Side-chain replacements in a nanobody against ClpB

The target was the ATP-dependent Clp protease ATP-binding subunit ClpB from Bacillota.

Target sequence, possibly a single domain: MKLFRIQSKEEKRLDEIIGRLQMNLSNNYKDSAQANLAELRETYDEMCSQGKLKEKPKTEYGLKLAVYAEKLKGYSHKDQKPYWH

Starting nanobody (VHH), numbered sequentially along the chain: EVQLVESGGGLVQPGGSLRLSCAASGFTFSFYFDSWVRQAPGKGLEWVATILYVSGSTYYVDSVKGRFTISRDNAKKSLYLQMNSLRAEDTAVYYCARDSLDDIAIFFNLNLKHRGQGTLVTVSS

The predicted pose of the binder on its target:
Amino acid sequence: MKLFRIQSKEEKRLDEIIGRLQMNLSNNYKDSAQANLAELRETYDEMCSQGKLKEKPKTEYGLKLAVYAEKLKGYSHKDQKPYWH
Amino acid sequence: EVQLVESGGGLVQPGGSLRLSCAASGFTFSFYFDSWVRQAPGKGLEWVATILYVSGSTYYVDSVKGRFTISRDNAKKSLYLQMNSLRAEDTAVYYCARDSLDDIAIFFNLNLKHRGQGTLVTVSS
């Protein structure tokens, strides 16, 4: 009973954090976006350690976390990502 | 304007290998990750693999883990997908896609504005 319903609630919780992160990124609120990323990372890691995410959502949310982390590092660096000639 | 050209597809038997290439030309914005996606006949787009520029980390859909390897060569402006142990279910048109961090659509709704014309991979006995 509790296994499948709990994972569905877990995905909704992750999506809520991502929604706040997306809003802060779109508004260029870097400090708030960093806080949302830290919350997302902690929540995702906790869910993985507890076995609350099935393989597919684990992969999908892991990739989303990595992409957002990459974006926020880009705002911190002096150098931009190289572009093709 | 970015132009992407995929190549390296073809007809192979199950268990075979192919190496797909994606060449980029023209001027581009900064990009943070590159991806391969595929579309099986009559199906929607499926994400296959992503490589992040800064970290170099790679990500794969579960069905291809251990069989496919994504890589890039910045000097040649090329993205690659090495495909080993091919299966019939890998039959699809493969597209390379370049995504910016301002457009994460490739993973969430797969509405690709910056993809090539594709290269067909057919895996058949």

All structures and binding effects described here were computed, and would need experiments to confirm them.

1. Swapping in A105Q was predicted to leave the nanobody an about equally good binder. A105, in CDR3, had no steady contact with the target. The glutamine variant could not be placed reliably, so its contacts offered no explanation. The starting design remained the running best.

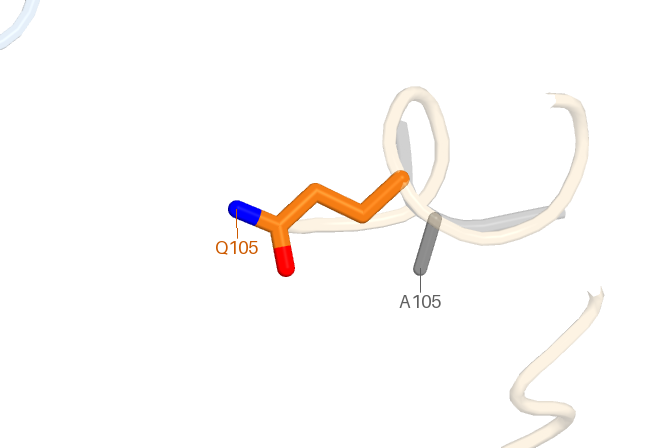
A105Q laid onto the earlier design's pose, with the old side chain gray and the new one orange; target residues, blue in close-ups, were too distant to be drawn. Here and below, any dashes link polar atoms that lie close in one sampled model; the description keeps to bonds found in a majority of the models.

2. When Y53R was made in CDR2, modelled recognition of the target continued essentially unaltered. The tyrosine had rested against target K81, whereas the arginine only grazed target E70 and Y83. The pose shifted, and binder V54 stopped packing on E70. The tyrosine's contact with K81 therefore seemed dispensable, and the replacement was not kept.

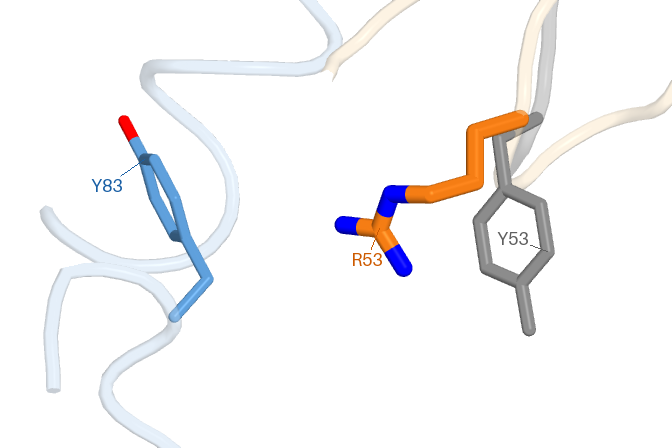
Y53R near target Y83, with the old binder laid onto the new pose.

3. Incorporating V54R in CDR2 did not appreciably alter predicted affinity. Both residues packed on target E70 and made a backbone hydrogen bond to it, and the arginine also reached target G74 in a shifted pose. A bond made through the backbone can survive a change of side chain, which may explain the tolerance. Valine stayed.

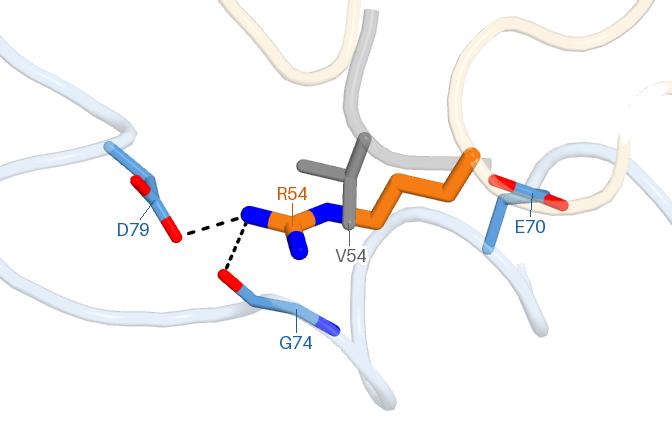
V54R with target E70, G74 and D79.

4. With Y59W swapped into CDR2, the nanobody ended up a stronger predicted binder. The tyrosine had lain against target L63 and A66. Tryptophan kept both and extended to target G62 as the pose shifted. Glycine and alanine leave a shallow patch on a helix, and the broader ring probably covered it more fully. This variant became the running best.

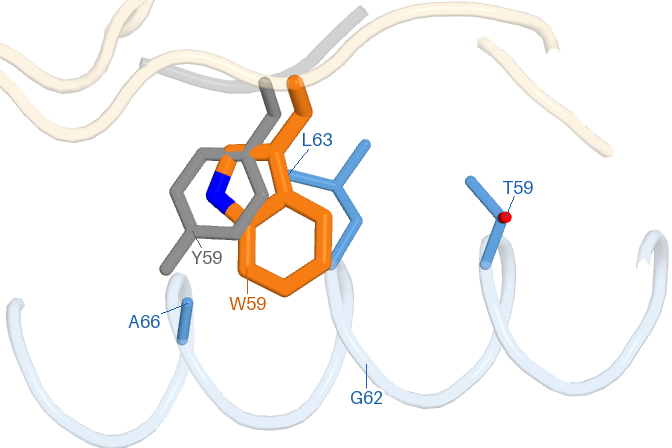
Y59W with target T59, G62, L63 and A66.

5. As far as computed binding went, W59L at the same position was severely detrimental. Tryptophan had spanned target G62, L63 and A66, but the leucine variant had no trustworthy pose to compare with it. Hydrophobicity alone was apparently insufficient, consistent with a preference for a broad aromatic face. W59 was retained.

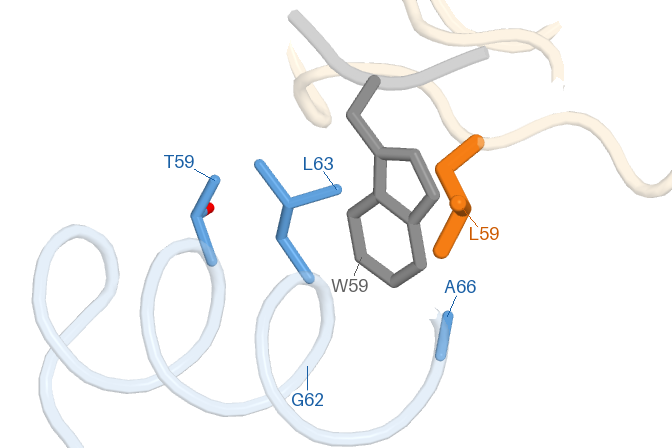
W59L with target T59, G62, L63 and A66.

6. Swapping in T50M in CDR2 was predicted to leave a far weaker binder. The threonine had sat against target L63, and no dependable arrangement emerged for the methionine variant. The longer side chain may have crowded a spot where binder W59 also met L63, although no contacts were available to confirm this. T50 stayed.

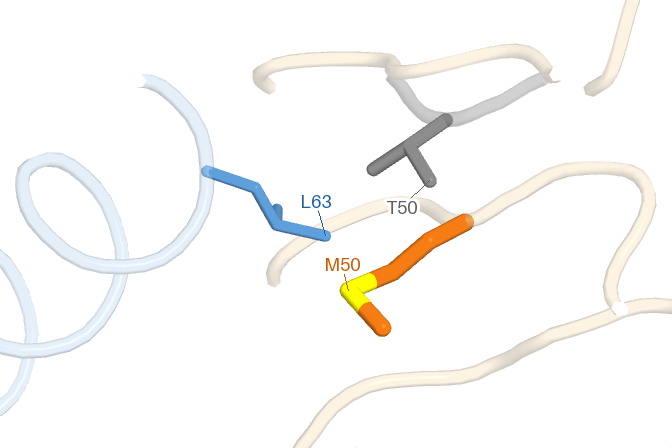
T50M with target L63.

7. When S55R was made in CDR2, predicted recognition deteriorated. In the running best, serine hydrogen-bonded to target E70 through both its backbone and its hydroxyl. Arginine merely brushed E70, the pose shifted, and binder D62 lost its packing on target E55. A positive charge near the glutamate seemed a poor substitute for a short, well-placed hydrogen-bond donor, and serine was kept.

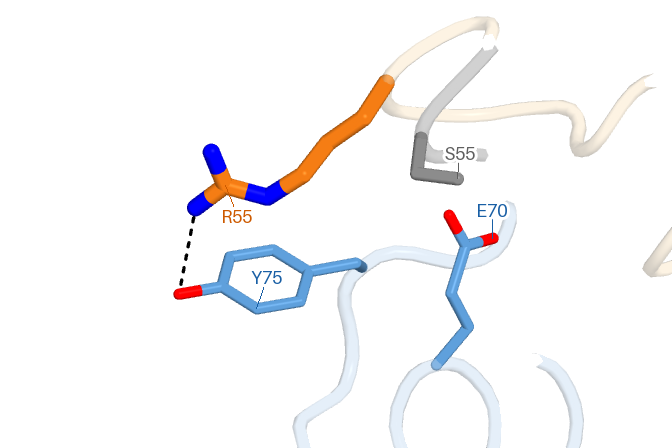
S55R with target E70 and Y75.

8. Incorporating F31R in CDR1 boosted computed affinity. Phenylalanine had packed against target G74 and Y83. Arginine instead lay against target K71 and hydrogen-bonded to the backbone of target E70 and K71. Carbonyl oxygens toward the end of a helix are often available to a donor, which plausibly suited arginine's long reach and guanidinium group. R31 joined W59 in the running best.

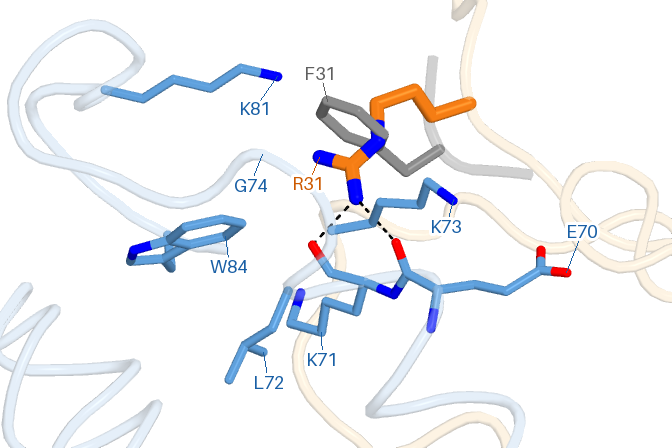
F31R with the target stretch from E70 to G74, along with K81 and W84.

9. With L52F swapped into CDR2, the nanobody ended up a far weaker binder in the prediction. Leucine had touched target A66, V67 and E70, and phenylalanine gave up A66. The pose shifted and neighbors suffered: binder T50 left target L63, binder V54 stopped packing on E70, and binder S55 lost its backbone bond to E70. The ring probably fitted too poorly to let the loop settle on the helix. L52 remained.

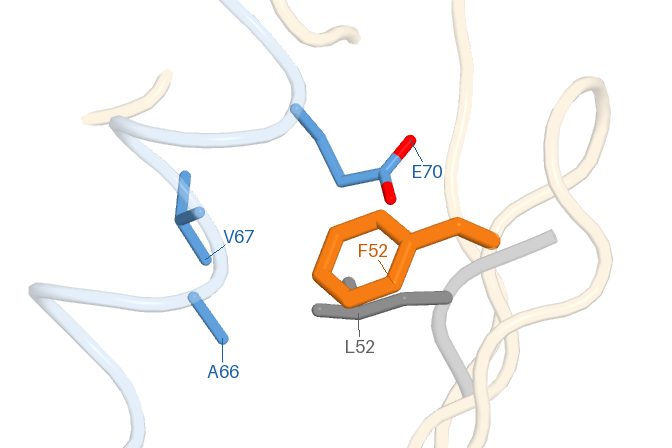
L52F with target A66, V67 and E70.

10. For predicted binding, F33I in CDR1 was roughly neutral. Both side chains packed against target V67, suggesting that this hydrophobic contact did not require a ring. Elsewhere, binder D62 gained a hydrogen bond to target T59 and binder L110 met target M1, without any clear benefit. The running best kept F33.

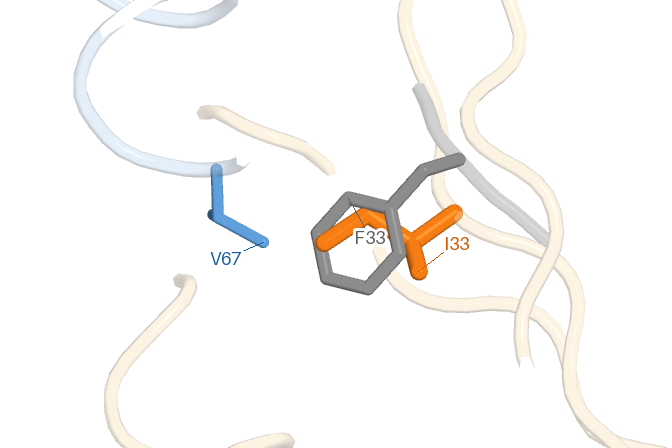
F33I with target V67.

11. Swapping in I106S in CDR3 was predicted to leave a stronger binder. Neither residue held a steady contact with the target, so direct contacts did not explain the gain. Elsewhere, binder Y53 gained a backbone hydrogen bond to target E70, and binder D62 bonded to target T59. A small polar residue may have let the loop sit more favorably. S106 was carried forward with R31 and W59.

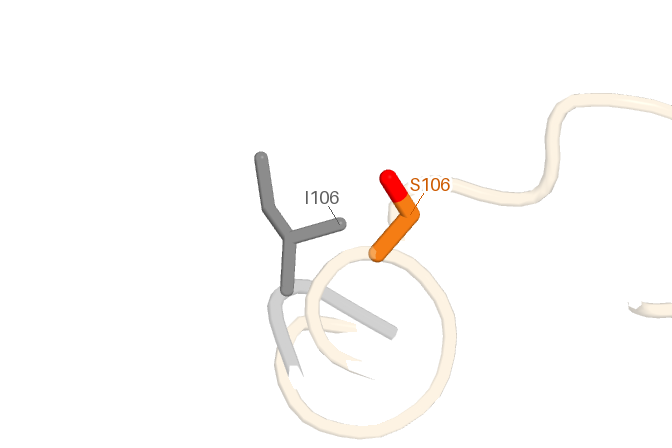
I106S, with no target residue close enough to be drawn.

12. When I104P was made in CDR3, modelled recognition deteriorated sharply. Isoleucine had rested on target V67 and Y68, whereas proline lay against target L25 and S26 with a backbone hydrogen bond to target Q22. Binder D103 gained a backbone bond to target K71, binder F107 took over from F108 on V67, and binder Y53 lost its backbone bond to target E70. Leaving the V67 and Y68 patch probably cost more than the new contacts returned, and proline's constrained backbone may have added strain. I104 stayed.

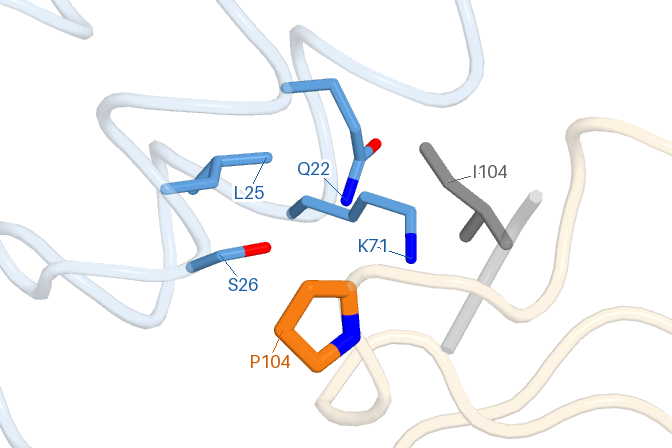
I104P with target Q22, L25, S26 and K71, the old binder laid onto the new pose.

13. Incorporating L101I in CDR3 reduced predicted affinity. Isoleucine preserved leucine's packing on target E70 and K71 and its backbone hydrogen bond to K71, and even added target V67. These local contacts did not explain the decline, but binder Y53 lost its backbone bond to E70. Branching closer to the backbone may have subtly changed how the loops were seated. L101 was retained.

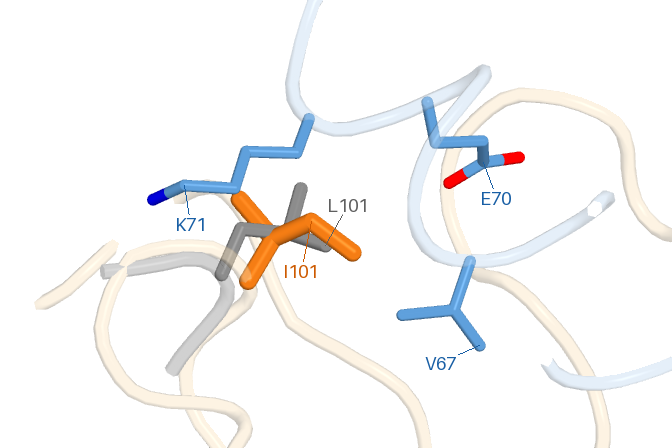
L101I with target V67, E70 and K71.

14. With I104Y swapped into CDR3, the nanobody ended up a weaker predicted binder. In a shifted pose, tyrosine left target V67 and Y68 to pack on target L25, K71 and Y75. It hydrogen-bonded to the backbone of K71 and Y75, and its own backbone bonded to target Q22 and S26. Binder S100 and D103 gained backbone bonds to K71, and binder F107 met Q22. However, binder L52 lost V67, while binder Y53 and L101 lost their backbone bonds to target E70 and K71, respectively. As with proline, the new contacts apparently could not make up for the original ones, and I104 was kept.

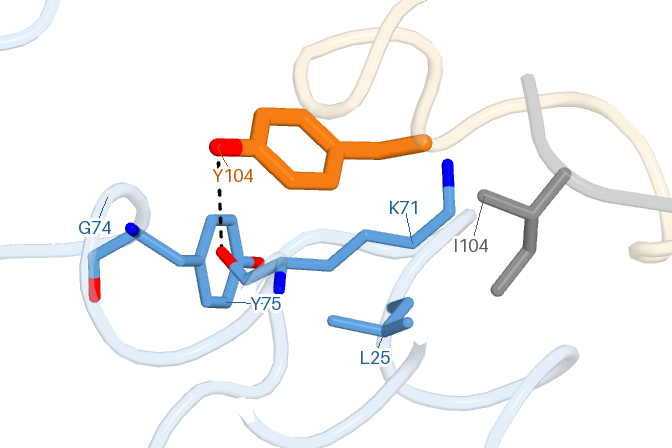
I104Y with target L25, K71, G74 and Y75, the old binder laid onto the new pose.

15. As far as modelled binding went, L52I in CDR2 was detrimental. Isoleucine touched target A66, V67 and E70 just as leucine had, but E70 lost its backbone bonds from binder Y53 and S55 and its packing with binder V54. New contacts of binder I104 with target K71 and binder F108 with target L63 did not compensate. Since the two isomers are the same size, leucine's shape seemed to matter for positioning the loop. L52 stayed.

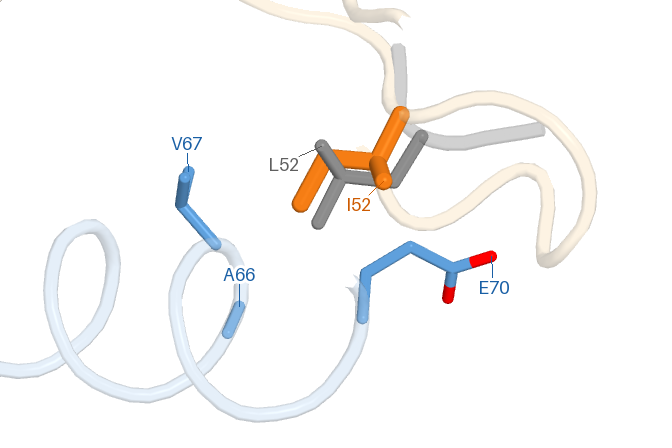
L52I with target A66, V67 and E70.

16. Swapping in L52T was predicted to leave a much weaker binder. Threonine retained target E70 but lost target A66 and V67. Binder I104 again reached target K71, and binder F108 traded target Y68 for L63. Threonine branches like isoleucine but is shorter and polar, so the loss of hydrophobic cover probably explained the larger penalty. The running best was unchanged.

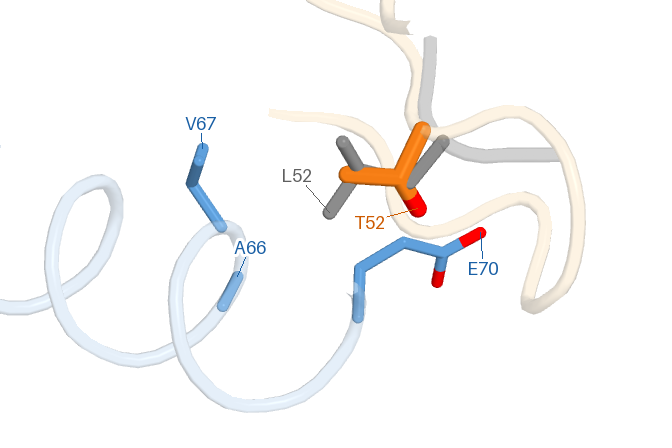
L52T with target A66, V67 and E70.

The best design overall was variant 11, carrying F31R, Y59W and I106S. It ranked far above the start in predicted binding, and its interface was modelled with moderate confidence.

Final sequence: EVQLVESGGGLVQPGGSLRLSCAASGFTFSRYFDSWVRQAPGKGLEWVATILYVSGSTWYVDSVKGRFTISRDNAKKSLYLQMNSLRAEDTAVYYCARDSLDDIASFFNLNLKHRGQGTLVTVSS

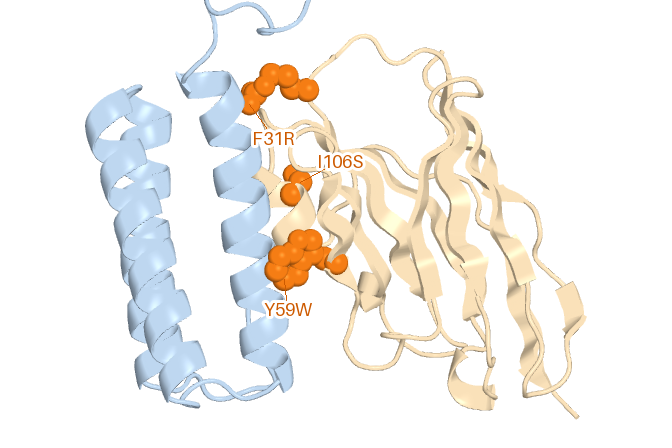
The whole final complex, with the target pale blue, the binder pale orange and the side chains that differ from the start as orange spheres.

The predictions favored a binder that covered the helical target surface around L63, A66, V67 and Y68 with closely fitting hydrophobic side chains. On the binder, this meant a broad aromatic at 59, leucine at 52, isoleucine at 104 and a compact threonine at 50. Binder W47, F107 and F108 also packed on this face but were never varied, and either phenylalanine or isoleucine served at 33.

Beside that patch, the predictions favored polar contacts to target E70 and K71. E70 was held by the binder's backbone from 53 to 55 and the serine hydroxyl at 55. K71 was engaged by binder R31, by leucine at 101 and by a salt bridge from binder D102. Away from direct contact, serine was preferred to isoleucine at binder position 106.

The replacements to avoid, by these predictions, were those that altered leucine's shape at binder positions 52 or 101, put leucine at 59, lengthened 50 to methionine or 55 to arginine, or drew 104 away from target V67 and Y68. Extra contacts generally did not improve predicted binding when they came at the expense of that hydrophobic cover or the hydrogen bonds to target E70.